Engineer: The target is the N-terminal domain of GspE, a bacterial type II secretion protein: MAIEEYEKRFGAIAVEQGYISLEQLLEAMKVQVTEDIEQKKHRPIGQILFELGYMSDSQIEEVLDLVVPKNG

The starting binder is a nanobody: QVKLQQSGGGLVQPGGSLRLSCAASESVGFNDTMGWYRQAPGNQRELVATIRGSGRTKYADSVKGRFTISRDNAKNTVYLQMNNLEPGDTAVYYCNLNRVENGIPRIDYWGQGTQVTVSS

Folding the sequences together gives this model.
């Protein structure tokens, strides 16, 4: 799964599950894009949402399991 | 390919303590989970403890209150402090890294294993 596809799926699922609003997702995406452009670094969207206080780690793990199932 | 180098372990009496260490050869990311599993002869490998990038931990019921998992992100190292050891804790302990980074499917990396023996 490409990074762009993973990030889109993570965000969409987090909104669908009701863990964040679209506005909260867009805010986190703005932070991520700004860091990519200005600081040449990339934090996963879940980490940004966690640090902004919009998702708990438990919610992030649940969404991650839906995007990248644990079967290895 | 991430390599996990374990250290610690050995022989202790019941009630004793040991500390296990596991150093990863690469940075461990926010979405990665590190942990410890153990396997006694004739049994399946079982979860002991995990720690996520957030610091959130999980423990097997059999070790709660006796074992503590922690990590040092600067050293890419996870630790397992094992107190009040019991003969039932005797096993080979394996460090695990479950990697989920940059859209890559989940991958498990395993350390070489270290023997912990609790003898009466």
């Amino acid at each position: 799964m490409a990074i762009e596809e993973y990030e889109k799926r993570f965000g969409a699922i987090a909104v669908e599950q009701g863990y964040i609003s679209l506005e909260q997702l867009l805010e986190a995406m703005k932070v991520q894009v700004t860091e990519d452009i200005e600081q040449k670094k990339h934090r996963p969207i879940g980490q940004i949402l966690f640090e902004l206080g919009y998702m708990s780690d438990s919610q992030i793990e649940e969404v991650l399991d839906l995007v990248v199932p644990k079967n290895g | 390919q991430v390599k996990l180098q374990q250290s610690g372990g050995g022989l202790v009496q019941p009630g004793g303590s040991l500390r296990l260490s596991c150093a990863a050869s690469e940075s461990v990311g926010f979405n990665d989970t590190m942990g410890w599993y153990r396997q006694a002869p004739g049994n399946q490998r079982e979860l002991v403890a995990t720690i996520r990038g957030s610091g959130r931990t999980k423990y097997a019921d059999s070790v709660k209150g006796r074992f503590t998992i922690s990590r040092d992100n600067a050293k890419n190292t996870v630790y397992l402090q094992m107190n009040n050891l019991e003969p039932g804790d005797t096993a080979v302990y394996y460090c695990n890294l479950n990697r989920v980074e940059n859209g890559i499917p989940r991958i498990d990396y395993w350390g070489q294993g270290t023997q912990v023996t609790v003898s009466s």

Where does it sit?

Analyst: On a mostly helical surface with aromatic, aliphatic and acidic residues. All structures and binding effects here are computed predictions, not laboratory measurements. Numbering is sequential along each chain, with no antibody scheme.

Engineer: Binder Arg56, in CDR2, forms salt bridges with target Asp57 and Glu61 and touches Ser58. Is Arg56Gln better, worse or the same?

Analyst: Predicted worse, with no reliable pose. Neutral glutamine probably cannot replace those charge pairs.

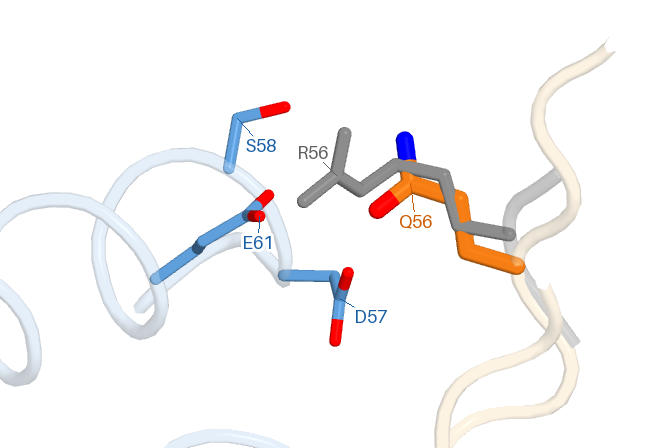
Arg56Gln near target Asp57, Ser58 and Glu61, with the old side chain gray, the new orange and the target blue. Dashes in these pictures mark polar contacts in a single prediction; a bond that most other predictions lack is treated as absent in the text.

Engineer: Binder Glu101, in CDR3, has no consistent target contact. What's the likely effect of Glu101Val?

Analyst: Likely a loss in binding. Valine makes no lasting contact either, so the interface offers no explanation.

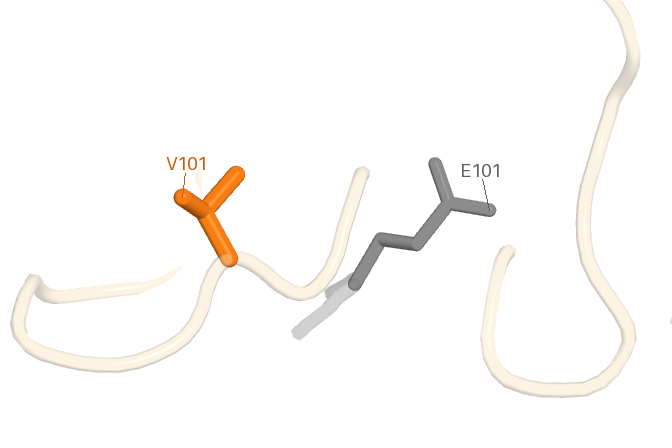
Glu101Val, with no target residue close enough to draw.

Engineer: The next mutant combines Asn31Tyr in CDR1 with Ile104Glu and Pro105Tyr in CDR3. Asn31 hydrogen-bonds to target Tyr6 and touches Leu64; Ile104 grazes target Met1 and Val68, and Pro105 grazes Val68. Is it predicted to bind more strongly?

Analyst: Yes, it appears to, and it becomes the baseline. Tyr31 nestles against target Tyr6, Phe10, Pro44, Gly46, Ile60 and Leu64, hydrogen-bonding to Gly46's backbone. Glu104 bonds to Met1's backbone, while Tyr105 stays peripheral. Filling that hydrophobic patch plausibly helps, but this mutant cannot apportion credit.

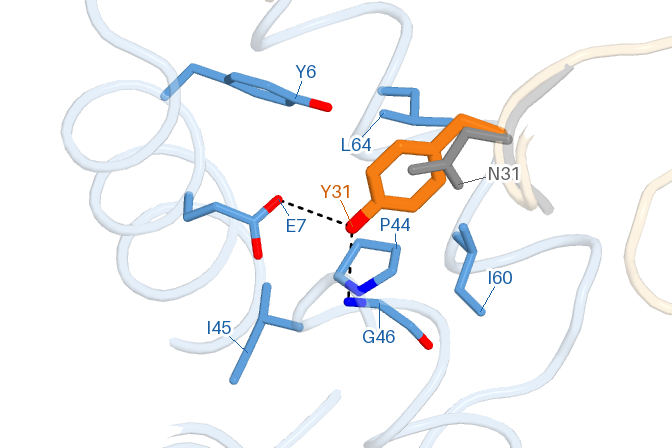
Asn31Tyr among target Tyr6, Pro44, Gly46, Ile60 and Leu64.

Engineer: Now Tyr31Phe, Val100Ile and Glu104Ile together. Tyr31 and Glu104 sit as described, and Val100 brushes target Tyr6 and Val68. Is this worse than the baseline?

Analyst: Yes, it is predicted to bind far worse, with no dependable pose. Both backbone-bonding side chains are gone, but no single change can be blamed.

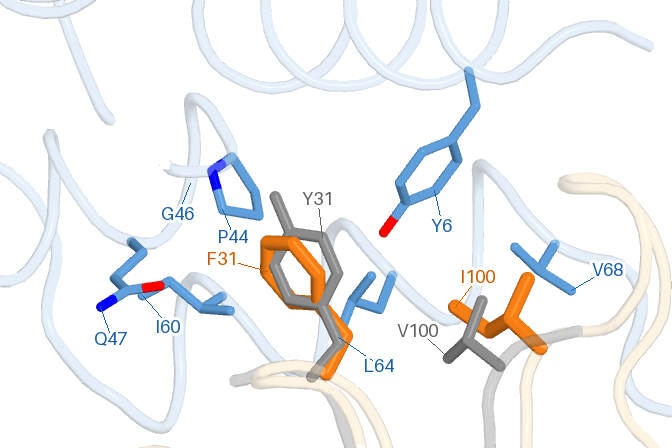
Tyr31Phe and Val100Ile near target Tyr6, Gly46, Leu64 and Val68.

Engineer: Give a verdict on Val100Ser alone, replacing that lightly touching valine: tighter, looser or the same?

Analyst: Much looser, by prediction. Serine still skims target Val68 but leaves Tyr6. So small a difference hardly explains it; valine may support the loop's shape.

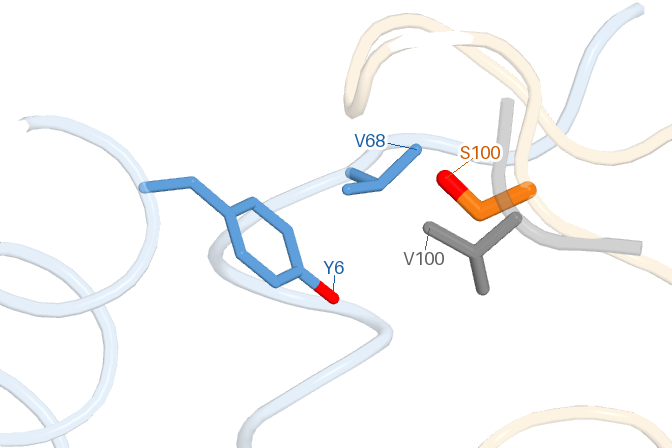
Val100Ser beside target Tyr6 and Val68.

Engineer: Binder Gly103, in CDR3, just reaches target Met1 and Tyr6. What consequence does Gly103Leu have?

Analyst: Essentially none is predicted, so glycine stays. Leucine lies against target Tyr6, Glu7 and Val68, but added contact brings no clear benefit here.

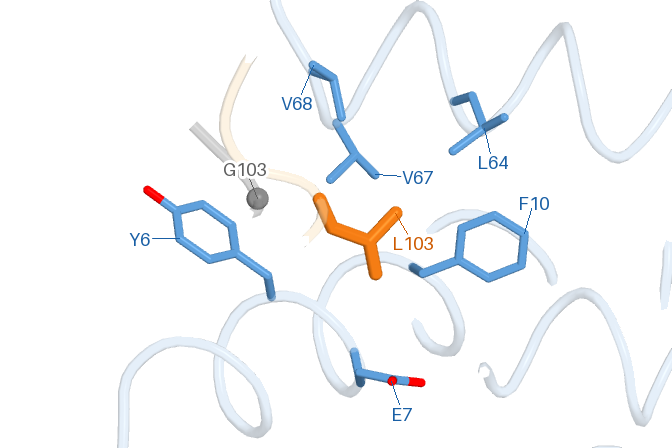
Gly103Leu near target Tyr6, Glu7 and Val68.

Engineer: Binder Gly53, in CDR2, makes no lasting target contact. How does Gly53Ser compare with the baseline?

Analyst: Predicted better, and it is carried forward. Serine stays off the target too, but binder Lys58 and Arg106 gain salt bridges to target Glu61 and Asp65, and Arg56 regains contact with Ser58. Serine may steady the loop.

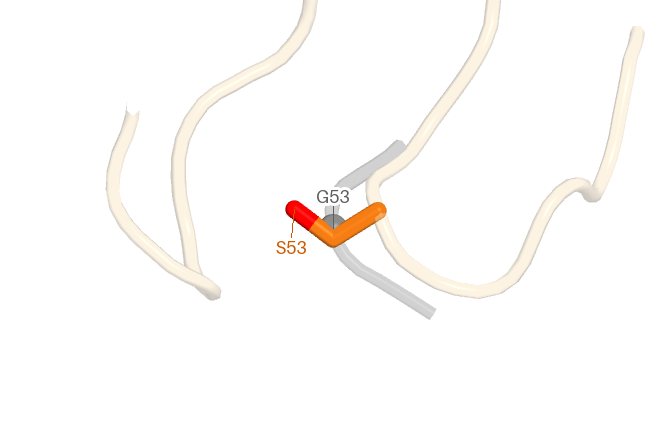
Gly53Ser, with no target residue within drawing range.

Engineer: Binder Tyr31 occupies the hydrophobic patch and bonds to target Gly46. What is Tyr31Phe alone likely to do?

Analyst: Likely a large loss in binding. Phenylalanine keeps target Pro44, Gly46, Ile60 and Leu64 but loses Tyr6, Phe10 and the hydrogen bond. The hydroxyl probably anchors the ring.

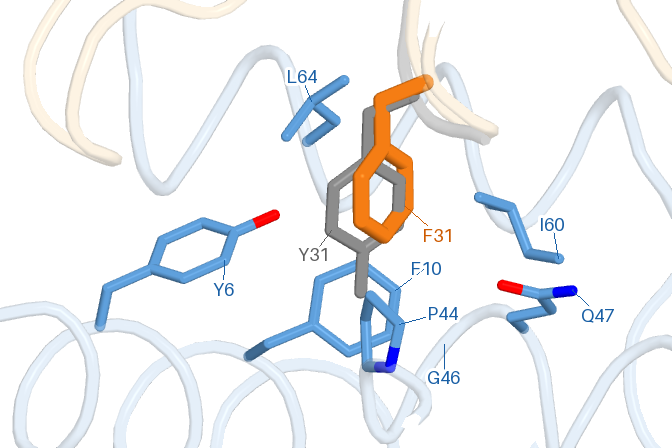
Tyr31Phe among target Tyr6, Phe10, Pro44, Gly46 and Leu64.

Engineer: Binder Arg56 still pairs with target Asp57 and Glu61. On this baseline, is Arg56Gln predicted to bind more strongly?

Analyst: No, it appears weaker. Glutamine merely rests on Asp57. Binder Arg52 picks up a bridge to Glu61, apparently too little compensation, while Arg106 loses its bonds to target Asp65 and Val68.

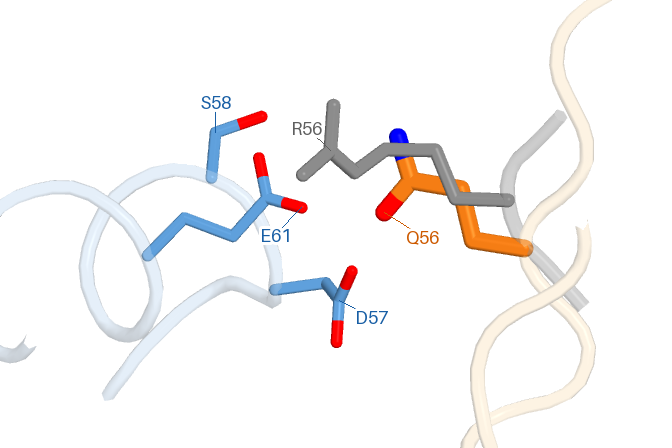
Arg56Gln beside target Asp57, Ser58 and Glu61.

Engineer: Binder Phe30, in CDR1, rests against target Gly46, Gln47, Phe50 and Ile60. Is the binder worse after Phe30Arg?

Analyst: Yes, far worse in the prediction. The pose changes, and arginine pairs with target Asp57. That salt bridge seems a poor trade for burying an aromatic ring.

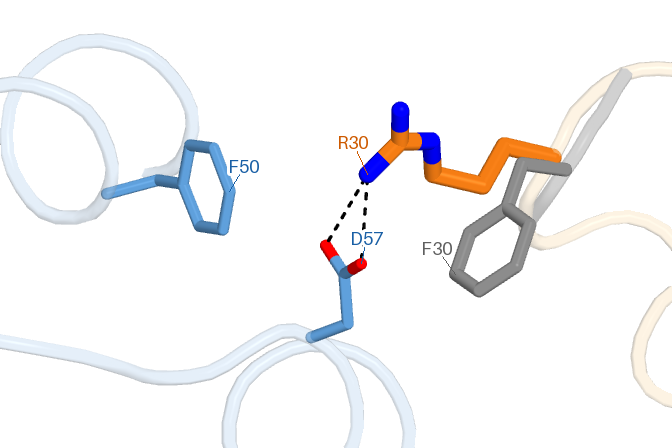
Phe30Arg near target Phe50 and Asp57, with the old binder overlaid on the new pose.

Engineer: Next come Tyr31Asn, Gly53's replacement changing again as Ser53Ile, and Arg56Tyr. Tyr31 fills the patch, Ser53 is off the target, and Arg56 bridges the acids. Your verdict?

Analyst: Predicted much looser. Asn31 keeps only target Tyr6 and Leu64, Ile53 makes no steady contact, and Tyr56 touches Asp57 and Ser58 without charge pairing. Lost packing and lost charge probably both contribute.

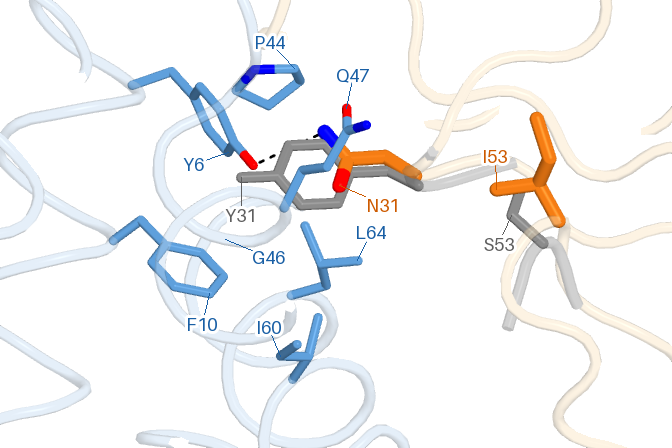
Tyr31Asn and Ser53Ile, with target Tyr6, Gly46, Ile60 and Leu64.

Engineer: Binder Asn98, in CDR3, has no regular target contact. What does Asn98Tyr do to binding?

Analyst: Predicted binding is about unchanged, and asparagine stays. Tyrosine reaches target Lys70, but binder Arg106 loses its hydrogen bond to Val68's backbone, perhaps cancelling any gain.

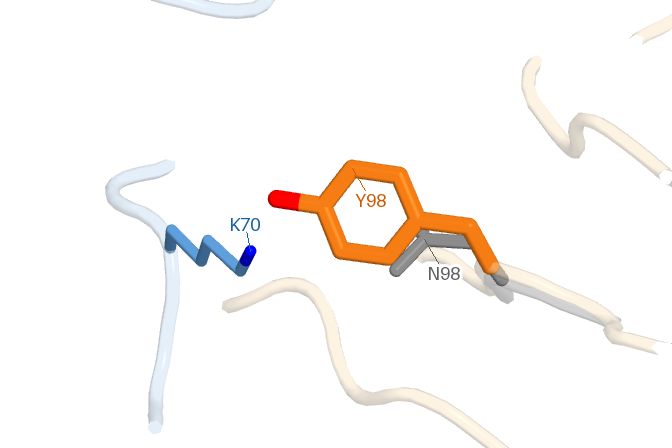
Asn98Tyr beside target Lys70.

Engineer: Binder Arg52, in CDR2, lies against target Asp57 and Glu61, forming a salt bridge with Asp57. Is Arg52Lys better, worse or the same?

Analyst: Predicted worse. Lysine bridges to Glu61 instead, and binder Lys58 and Arg106 lose their salt bridges. Charge alone seems insufficient; arginine's broad, flat tip may position it better.

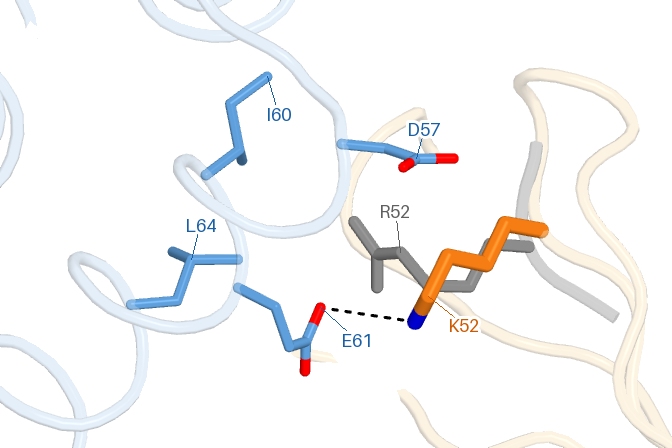
Arg52Lys near target Asp57 and Glu61.

Engineer: Back to binder Tyr31 in its hydrophobic patch. What's the likely effect of Tyr31Asp?

Analyst: Likely a loss in binding. Aspartate hydrogen-bonds to target Tyr6 and touches Leu64, but seems too short to fill the patch or reach Gly46. The contacts don't explain why it costs less than phenylalanine.

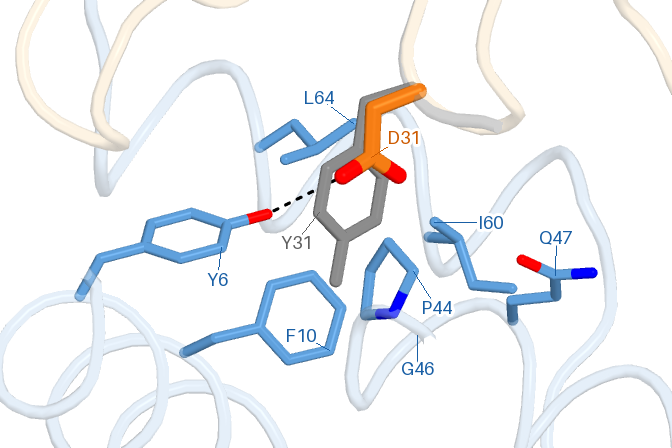
Tyr31Asp among target Tyr6, Gly46, Ile60 and Leu64.

Engineer: With Ser53 in place, binder Gly103 grazes target Tyr6 and Val68. Is Gly103Leu now predicted to bind more strongly?

Analyst: Yes, it appears stronger and becomes the baseline. Leucine contacts target Tyr6, Glu7, Val68 and, this time, Phe10. Binder Glu104 settles against Tyr6 as Tyr31 leaves it. Fuller hydrophobic burial may explain the gain, which seems to depend on Ser53.

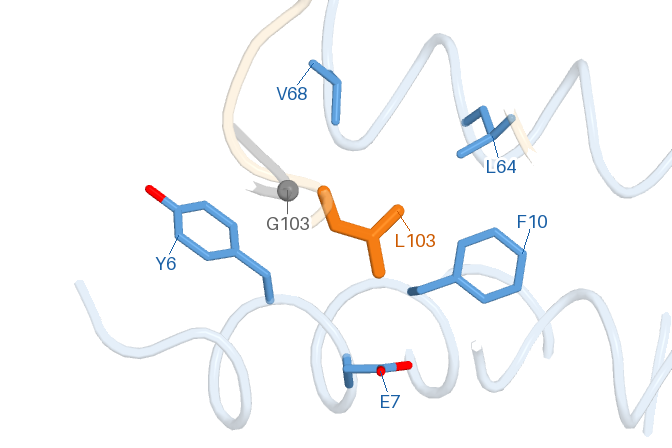
Gly103Leu among target Tyr6, Glu7, Phe10 and Val68.

Engineer: Consider Arg52Asn, Lys58Glu and Glu104Met together. Arg52 pairs with target Asp57, Lys58 pairs with Glu61, and Glu104 touches Tyr6. Is this mutant worse?

Analyst: Yes, it is predicted to bind far worse. Asn52 scarcely reaches the acids, Glu58 puts negative charge beside target Glu61, and Met104 keeps the Tyr6 contact. Lost attraction and new repulsion are plausible causes, though neither is isolated.

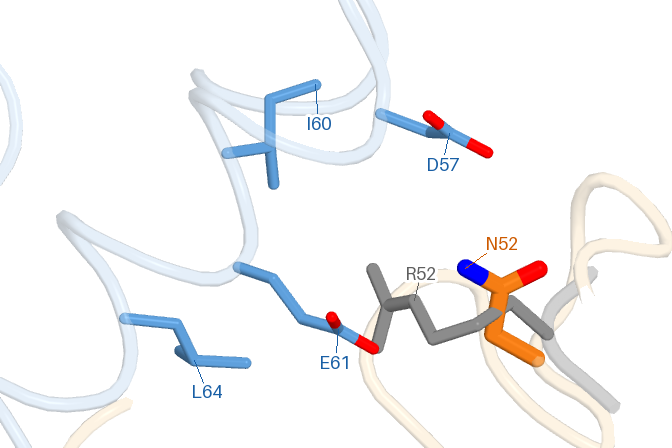
Arg52Asn near target Asp57 and Glu61.

Engineer: And Arg52Leu alone, replacing the arginine paired with target Asp57: tighter, looser or the same?

Analyst: Looser, by prediction. Leucine touches Asp57 and Glu61 but cannot form a salt bridge, and binder Arg56 loses its bridge to Glu61. Bulk alone appears insufficient too.

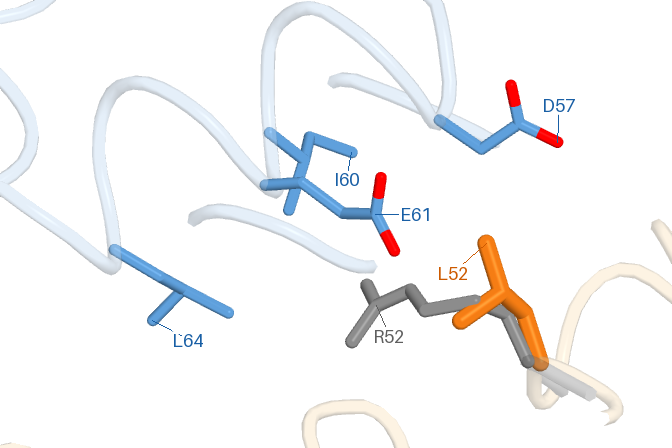
Arg52Leu beside target Asp57 and Glu61.

Engineer: Binder Phe30 still covers target Gly46, Gln47, Phe50 and Ile60. What consequence does Phe30Asp have?

Analyst: Predicted binding becomes much weaker, and no credible pose emerges. As with arginine, a charged side chain probably suits this largely nonpolar spot poorly.

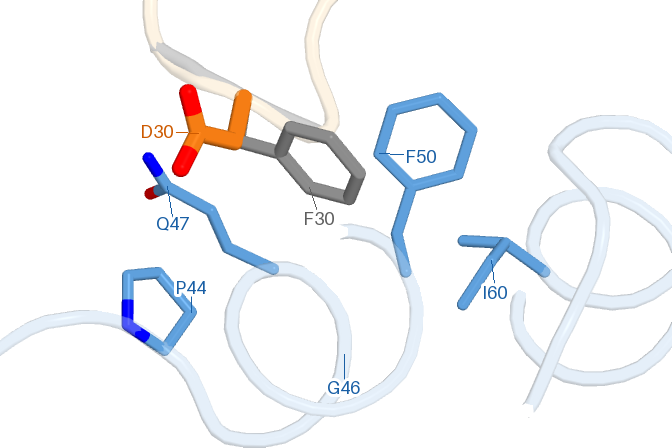
Phe30Asp overlaid on the earlier pose, near target Gly46, Gln47, Phe50 and Ile60.

Engineer: Which design comes out best?

Analyst: The one carrying Asn31Tyr, Gly53Ser, Gly103Leu, Ile104Glu and Pro105Tyr, predicted to bind far better than the start, with a confidently modelled interface: QVKLQQSGGGLVQPGGSLRLSCAASESVGFYDTMGWYRQAPGNQRELVATIRSSGRTKYADSVKGRFTISRDNAKNTVYLQMNNLEPGDTAVYYCNLNRVENLEYRIDYWGQGTQVTVSS

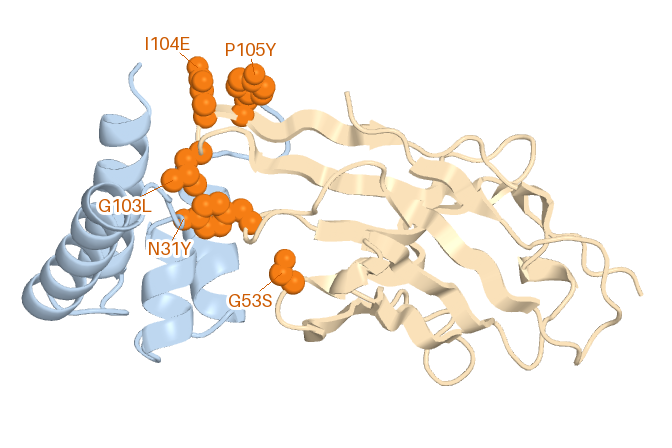
The final complex, target pale blue and binder pale orange, with changed side chains as orange spheres.

Engineer: So what does this target want from a binder?

Analyst: The predictions favor aromatic anchors in CDR1: Phe30 against target Phe50 and Ile60, and Tyr31 filling the neighboring patch while bonding to Gly46's backbone. In CDR2 they favor Arg52 and Arg56, with Lys58 alongside, facing target Asp57 and Glu61, supported by Ser53. In CDR3, Leu103 covers target Tyr6, Phe10 and Val68, while Arg106 pairs with Asp65.

They disfavor charge at binder position 30, losing Tyr31's ring or hydroxyl, replacing either CDR2 arginine, and probably placing acids opposite the target's acids. Binder Val100 and Glu101 are also best kept, despite making little or no contact.